# Designing a minibinder against phosphatase NudJ

The binder covered a mixed surface on phosphatase NudJ from Pseudomonadota, where acidic side chains on loops and helices lay alongside aromatic residues on strands and a loop bearing proline and valine. All structures and binding outcomes here were predictions from modeled complexes, not measurements.

Target sequence: MRFQPHVTVAAVIEREGRFLLVRERIDGHVKYNQPAGHLEDGESLVEAVIRETLEETARHFTPIALVGIYRWVNPVGETFLRVAFSGTAGERDVSRALDDGIEDTEWLSPDALRTLGERLRSPLVLRAVADHGAGHRYPLALLRELD

Starting binder sequence: RLSSEEFERIADEMASYFQALLRSRGFNVSYEAVRESVSIMLSFPSRSIQKSLKEKGIRGLSEDELDYFLDRLEAYFRRQ

In silico complex, binder last:
């Protein structure tokens, strides 16, 4: 058996004290997450977070810094490595459909996020917001593409 | 991403398949317990797994992918 961690990216997007969250429905249950998803073959981490944000929010993401790199093990023992970016998003392009399973996006305060409980997709959601609020910003130059 | 309808159909199919397989391997697991665990795993699929599942359901998964799911489920239920 081969260990295969999930390498994922997430976008932490703040405007006026609120954060852009994706509201999705998974197996009949509403869940909230940052715009997020897997690193795919052939793309950089930066490309992945821009692509995932566009697919899930219909907005163009401009990454500015790293917030953190997090290891999480889900309830059934799958390991995730999430690279969280801070940055800005453009306006929603209403001509673009959101990905299947995405109901909408919402701007939520940290206090509103803390009330969601089981509707948070993972503990990574609040942790990234908290770290962003604590001023965690690391240079994008930490990420290197080697030829 | 799977639509809500695709998710439910595929999760049900996988739960039936893996419940039978886990029972044949000595695990005493209900359909409901396996269905819940499958839902968690399907909530985080890579794009390639997602594409295979959309096209062919569980039959779209490779032997390595099926072995991955079985290994994770066995490890989980061994700890319950």

The 80-residue binder had four helices. Its Arg1 formed salt bridges with target Glu24 and Glu56, while its Phe7, Glu8, Arg35 and Ser39 gathered around target Asp27. Binder Ile40 rested on target Pro75 and Val76, and binder Phe44 met target His38, Trp72, Phe80 and Arg121. Each mutant was made from, and compared with, the best design so far, called the baseline.

## 1. E6K/S39H/I40R/D71F

The change was E6K/S39H/I40R/D71F, and the predicted hold on the target became far looser. In the baseline, binder Glu6 lay near the like charge of target Asp100, Ser39 hydrogen-bonded to target Asp27, Ile40 covered target Pro75 and Val76, and Asp71 touched target Met1. The mutant could not be placed reliably on the target, so its contacts were unknown and no single substitution could be blamed.

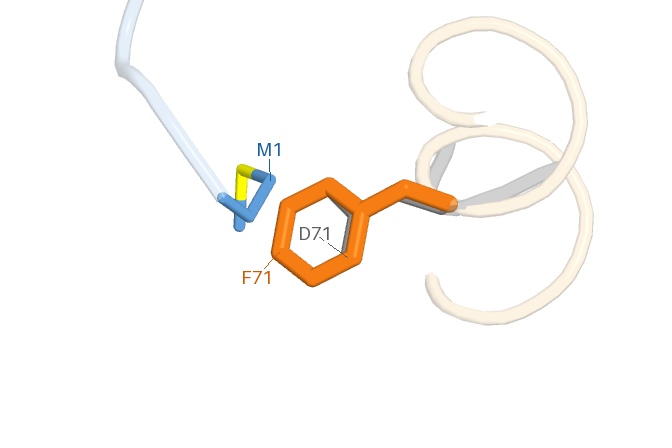
D71F beside target Met1, with the mutant laid onto the earlier pose, the old side chain gray, the new one orange and the target blue. Only one of the repeated predictions is pictured each time, with dashes for its possible hydrogen bonds; the description keeps to bonds found in a majority of the models.

## 2. S3T/F7H/E8S/I58V

The binder received S3T/F7H/E8S/I58V, and predicted binding improved. Binder Thr3 settled against target Asp100, which serine had only grazed. In helix 1, His7 kept phenylalanine's contacts with target Ile26 and Asp27, and Ser8 replaced a like-charge encounter with that aspartate by a hydrogen bond. The unchanged binder Ser4 gained contacts with target Arg25 and Gly28, while position 58 had no lasting partner before or after.

Relief of charge repulsion was a plausible explanation, although E8S was not tested alone. All four substitutions were carried into the new baseline.

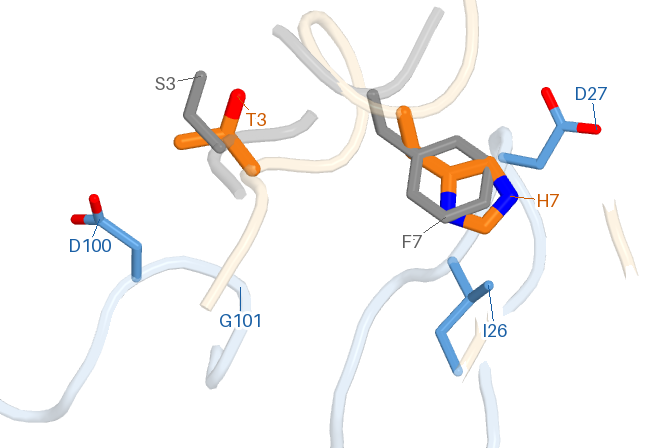
F7H and S3T with target Ile26, Asp27, Asp100 and Gly101.

## 3. S4D/H7R/I40Y/K54R

Grafting S4D/H7R/I40Y/K54R onto the baseline greatly loosened its predicted grip. Binder Arg7 formed a salt bridge with target Asp27, but binder Asp4 brought a negative charge beside that residue, and binder Ser8 and Arg35 lost their bonds to it. In helix 2, Tyr40 added target Asn74 to isoleucine's contacts, and in helix 3, Arg54 preserved the bridge to target Asp100. The new salt bridge may have come at the expense of an existing network. The baseline stayed.

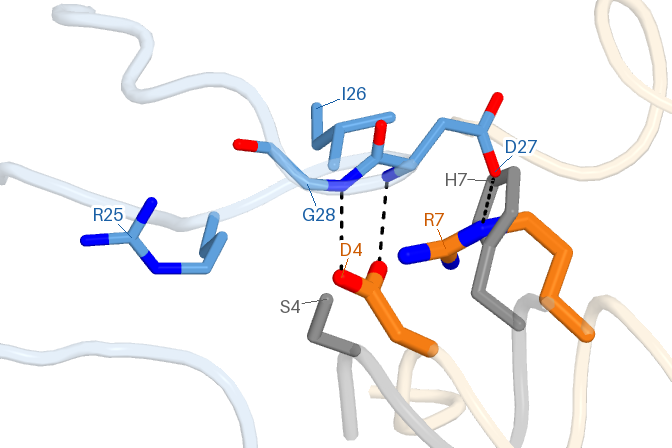
S4D and H7R with target Arg25, Ile26, Asp27 and Gly28.

## 4. F44G

Relative to the baseline, F44G was predicted to bind worse. Binder Phe44, at the end of helix 2, had lain against target His38, Phe80 and Arg121. Glycine gave up that packing and made backbone hydrogen bonds to target His6 and His38. These apparently could not repay the loss of a ring that buried surface against aromatic neighbors, and phenylalanine was retained.

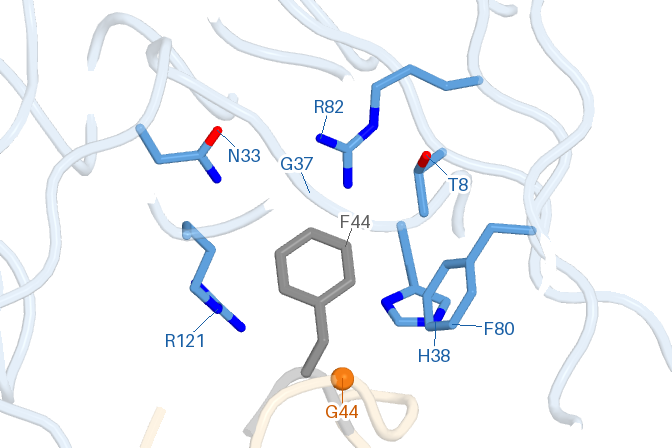
F44G among target residues including His38, Phe80 and Arg121.

## 5. F44L

In the F44L mutant, the binder's modeled hold was weaker. Leucine still reached target His38 and Phe80 but lost target Arg121. Hydrophobicity alone therefore seemed insufficient: a flat aromatic face can lie against rings and arginine side chains in a way that a branched chain cannot. The substitution was dropped.

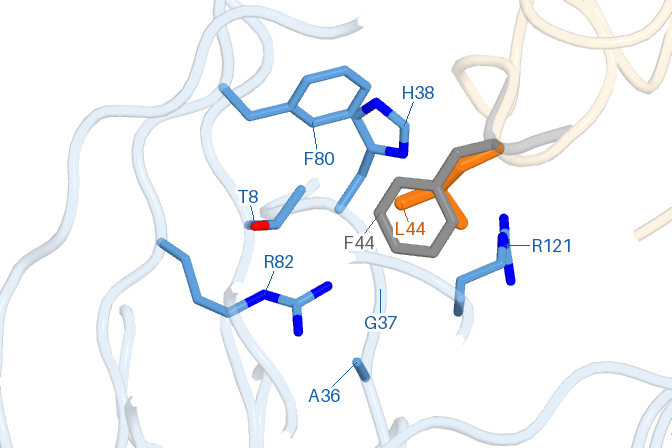
F44L with target His38, Phe80, Arg82 and Arg121.

## 6. S4H/F44I/K54H/D71W

The effect of S4H/F44I/K54H/D71W was a looser predicted hold. Binder His4 added contact with target Asp27, Ile44 kept phenylalanine's partners, and Trp71 in helix 4 exchanged target Met1 for Arg2 and Phe3. Binder His54, shorter than lysine and mostly neutral, lost the salt bridge to target Asp100. That loss or a poorer fit of isoleucine could have contributed, but the two could not be separated. None was kept.

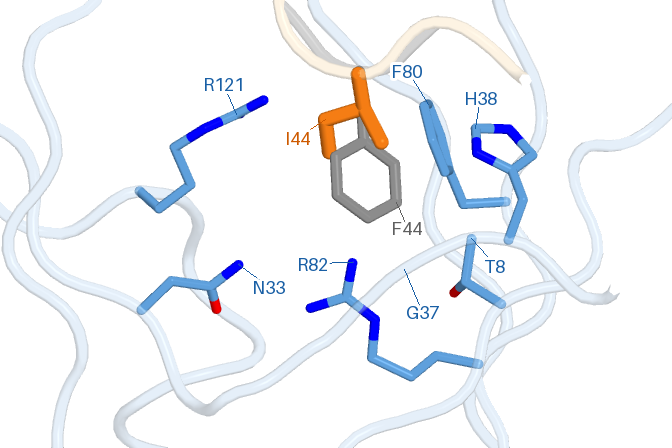
F44I near target His38, Phe80 and Arg121.

## 7. S37V

When S37V was made in helix 2, predicted binding declined. Binder Ser37 had only brushed target Val76. Valine made fuller contact, but binder Ile40 lost its contact with target Pro75. The extra bulk may have shifted how the helix sat on this loop. Serine remained.

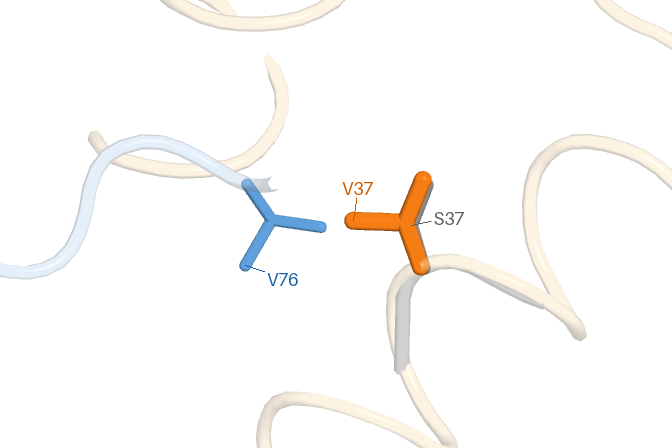
S37V beside target Val76.

## 8. P45H

Introducing P45H left the baseline's predicted grip about the same. Binder Pro45, in the loop after helix 2, had scarcely met target His38. Histidine reached target His6 and hydrogen-bonded to target Glu78. Elsewhere, binder Phe44 gained target Trp72, while binder Arg47 lost its packing against target Glu40. The added contacts brought no clear net benefit, and the baseline stood.

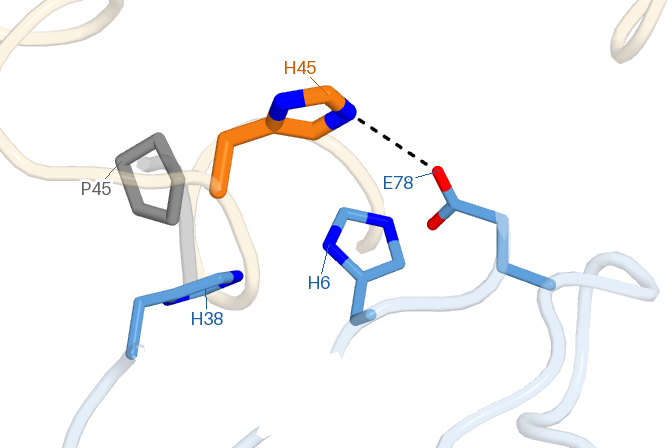
P45H with target His6, His38 and Glu78.

## 9. S37F

Compared with the baseline, S37F was expected to bind far worse. The ring leaned on target Val76, which serine had hardly reached, but binder Tyr76 lost its own contact with that valine, and binder Tyr68 lost a hydrogen bond to target His6. Together with S37V, this suggested crowding that grew with side-chain size. Serine was again kept.

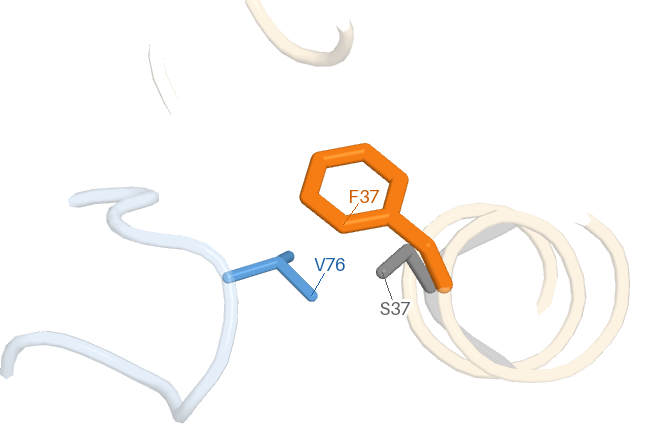
S37F beside target Val76.

## 10. L2I/S4D/F44R/Y68K

In the L2I/S4D/F44R/Y68K mutant, the computed hold was weaker. Binder Ile2 stayed as peripheral as leucine, and Asp4 added contact with target Asp27. Binder Arg44 hydrogen-bonded to the backbone of target Ala36 but placed positive charge near target Arg82 and Arg121. In helix 4, Lys68 traded tyrosine's hydrogen bonds to target His6 and Glu78 for bonding to target Gln4. Repulsion and lost bonds were both plausible costs, and the baseline was unchanged.

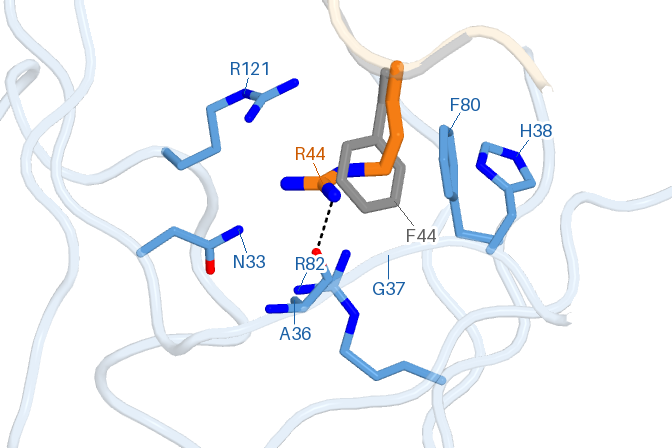
F44R with target Ala36, His38, Phe80, Arg82 and Arg121.

## 11. L2P

With the change L2P, the predicted hold was looser. Both residues at this position in the binder's opening loop only skimmed target Asp100 and Gly101, so contacts did not explain the result. Proline may have restricted the backbone next to binder Arg1. Leucine stayed.

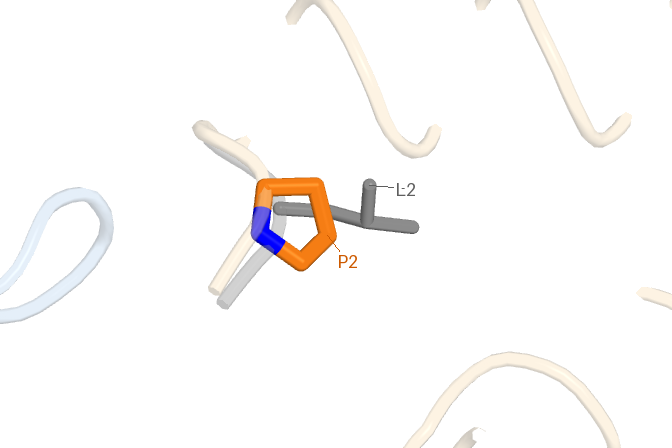
L2P, with no target residue close enough to be drawn.

## 12. I40W

The substitution I40W brought a decline in predicted binding. Tryptophan kept isoleucine's contacts with target Pro75 and Val76 and extended to target Trp72 and Asn74. These wider contacts offered no explanation for the decline, though the large ring may have fitted the loop less comfortably. Isoleucine was retained.

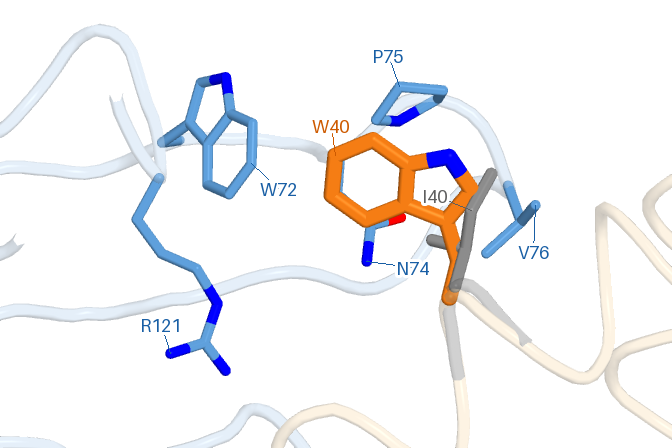
I40W with target Trp72, Asn74, Pro75 and Val76.

## 13. R1K/I40V/F44L/Y76I

Adding R1K/I40V/F44L/Y76I to the baseline sharply loosened its modeled grip. Binder Lys1 kept the salt bridge to target Glu56 but lost arginine's bonds to target Glu24 and the Asp100 backbone. Binder Val40 lost target Pro75, Leu44 retained only target Phe80, and Ile76 still touched target Val76. F44L had been unfavorable alone, and the larger drop suggested that other, seemingly conservative substitutions added to the cost. All were discarded.

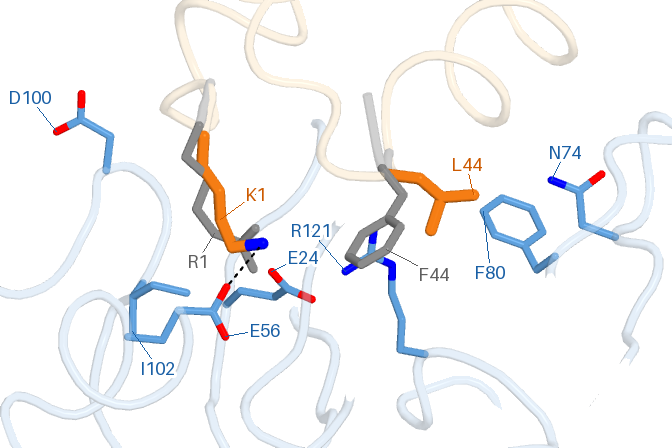
R1K and F44L with target residues including Glu24, Glu56, Phe80 and Arg121.

## 14. P45A

Relative to the baseline, P45A was predicted to bind better. Alanine, like proline, made only glancing contact with target His38, so the differences lay elsewhere. Binder Phe44 gained target Trp72, Arg47 bridged to target Glu52 while leaving Glu40, and Ser4 bonded to the backbone of target Asp27. Binder Arg1 no longer lay near target Arg121, although Tyr68 lost its bond to target His6.

A small, less constrained residue may have let the loop settle. P45H had produced several of the same shifts without benefit, however, so they were at best a partial explanation. P45A joined the baseline.

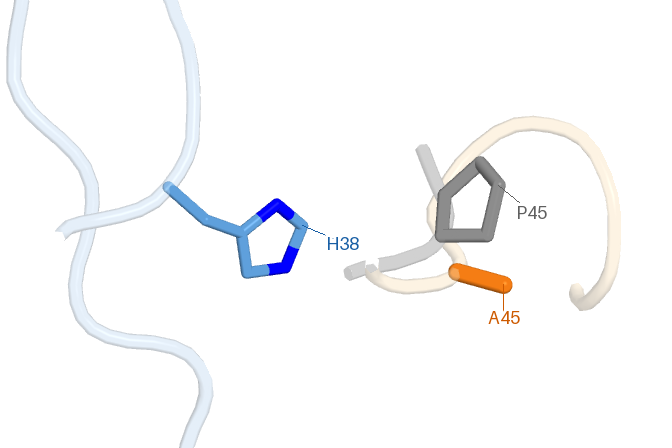
P45A beside target His38.

## 15. R1V/L2N/S37L/F44H

The R1V/L2N/S37L/F44H mutant had a weaker predicted hold. Binder Val1 gave up arginine's salt bridges to target Glu24, Glu56 and Asp99, while Asn2 remained marginal and Leu37 pressed against target Val76. Binder His44 kept target Trp72 and Phe80, lost target Asn74, and hydrogen-bonded to target Arg121 in place of packing. The lost salt bridges were a likely cost, though not an isolated one. The baseline stood.

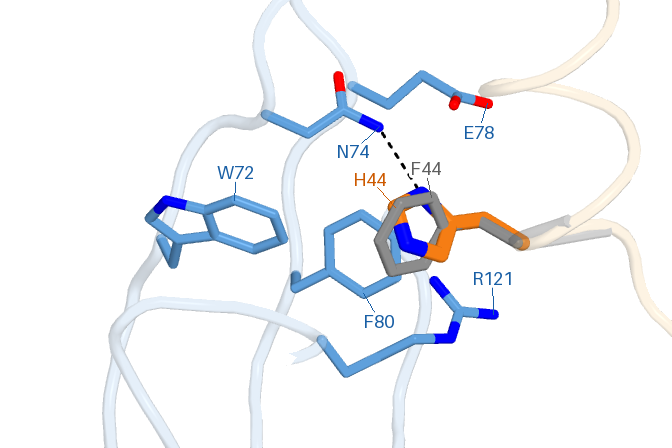
F44H with target Trp72, Asn74, Phe80 and Arg121.

## 16. S8N/I40L/A45K/Y68R

The change S8N/I40L/A45K/Y68R made the computed hold much looser. Binder Asn8 lost serine's hydrogen bond to target Asp27, and nearby Ser4 lost its bonds to the backbone of target Asp27 and Gly28. Binder Leu40 kept isoleucine's partners. Binder Lys45 formed a salt bridge with target Glu78, but Arg68 left that glutamate for target Arg2 and Gln4. As in mutant 3, a new charge pair apparently failed to offset disruption elsewhere, and nothing was carried forward.

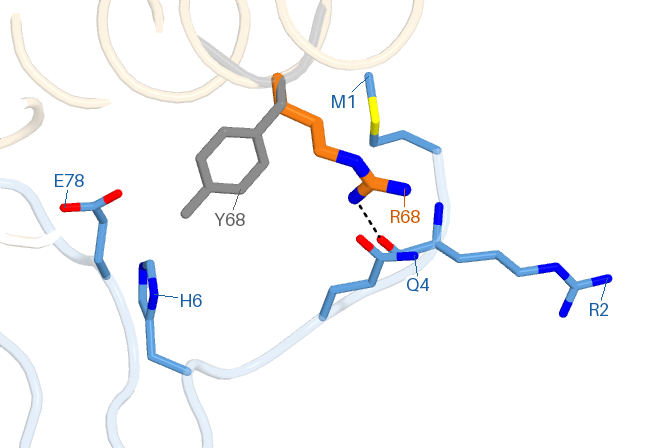
Y68R with target Met1, Arg2, Gln4, His6 and Glu78.

## What the predictions favored

The best design was mutant 14, which carried S3T/F7H/E8S/P45A/I58V and was predicted to bind far better than the start, with a confidently modeled interface.

Final binder sequence: RLTSEEHSRIADEMASYFQALLRSRGFNVSYEAVRESVSIMLSFASRSIQKSLKEKGVRGLSEDELDYFLDRLEAYFRRQ

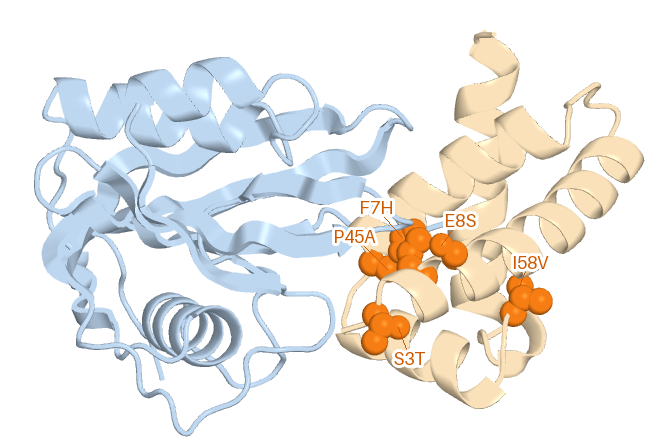
The final complex, with the target pale blue, the binder pale orange and side chains that differ from the start as orange spheres.

The predictions favored a nonpolar center: phenylalanine at binder position 44 against target Trp72, Phe80 and Arg121, and isoleucine at 40 over target Pro75 and Val76. Around it, the best design met the target's acids with binder Arg1, Arg35 and Arg47. It also offered neutral hydrogen-bond donors, Ser8 and Ser39 to target Asp27 and Tyr68 to target Glu78, although none of these polar residues was tested alone. Small side chains were preferred beside the center, serine at binder position 37 and alanine at 45.

The predictions argued against replacing binder Phe44, adding bulk at 37 or 40, or placing proline at 2. More tentatively, they disfavored acidic side chains near target Asp27, the loss of binder Arg1 or Tyr68, and new salt bridges that came at the cost of established contacts.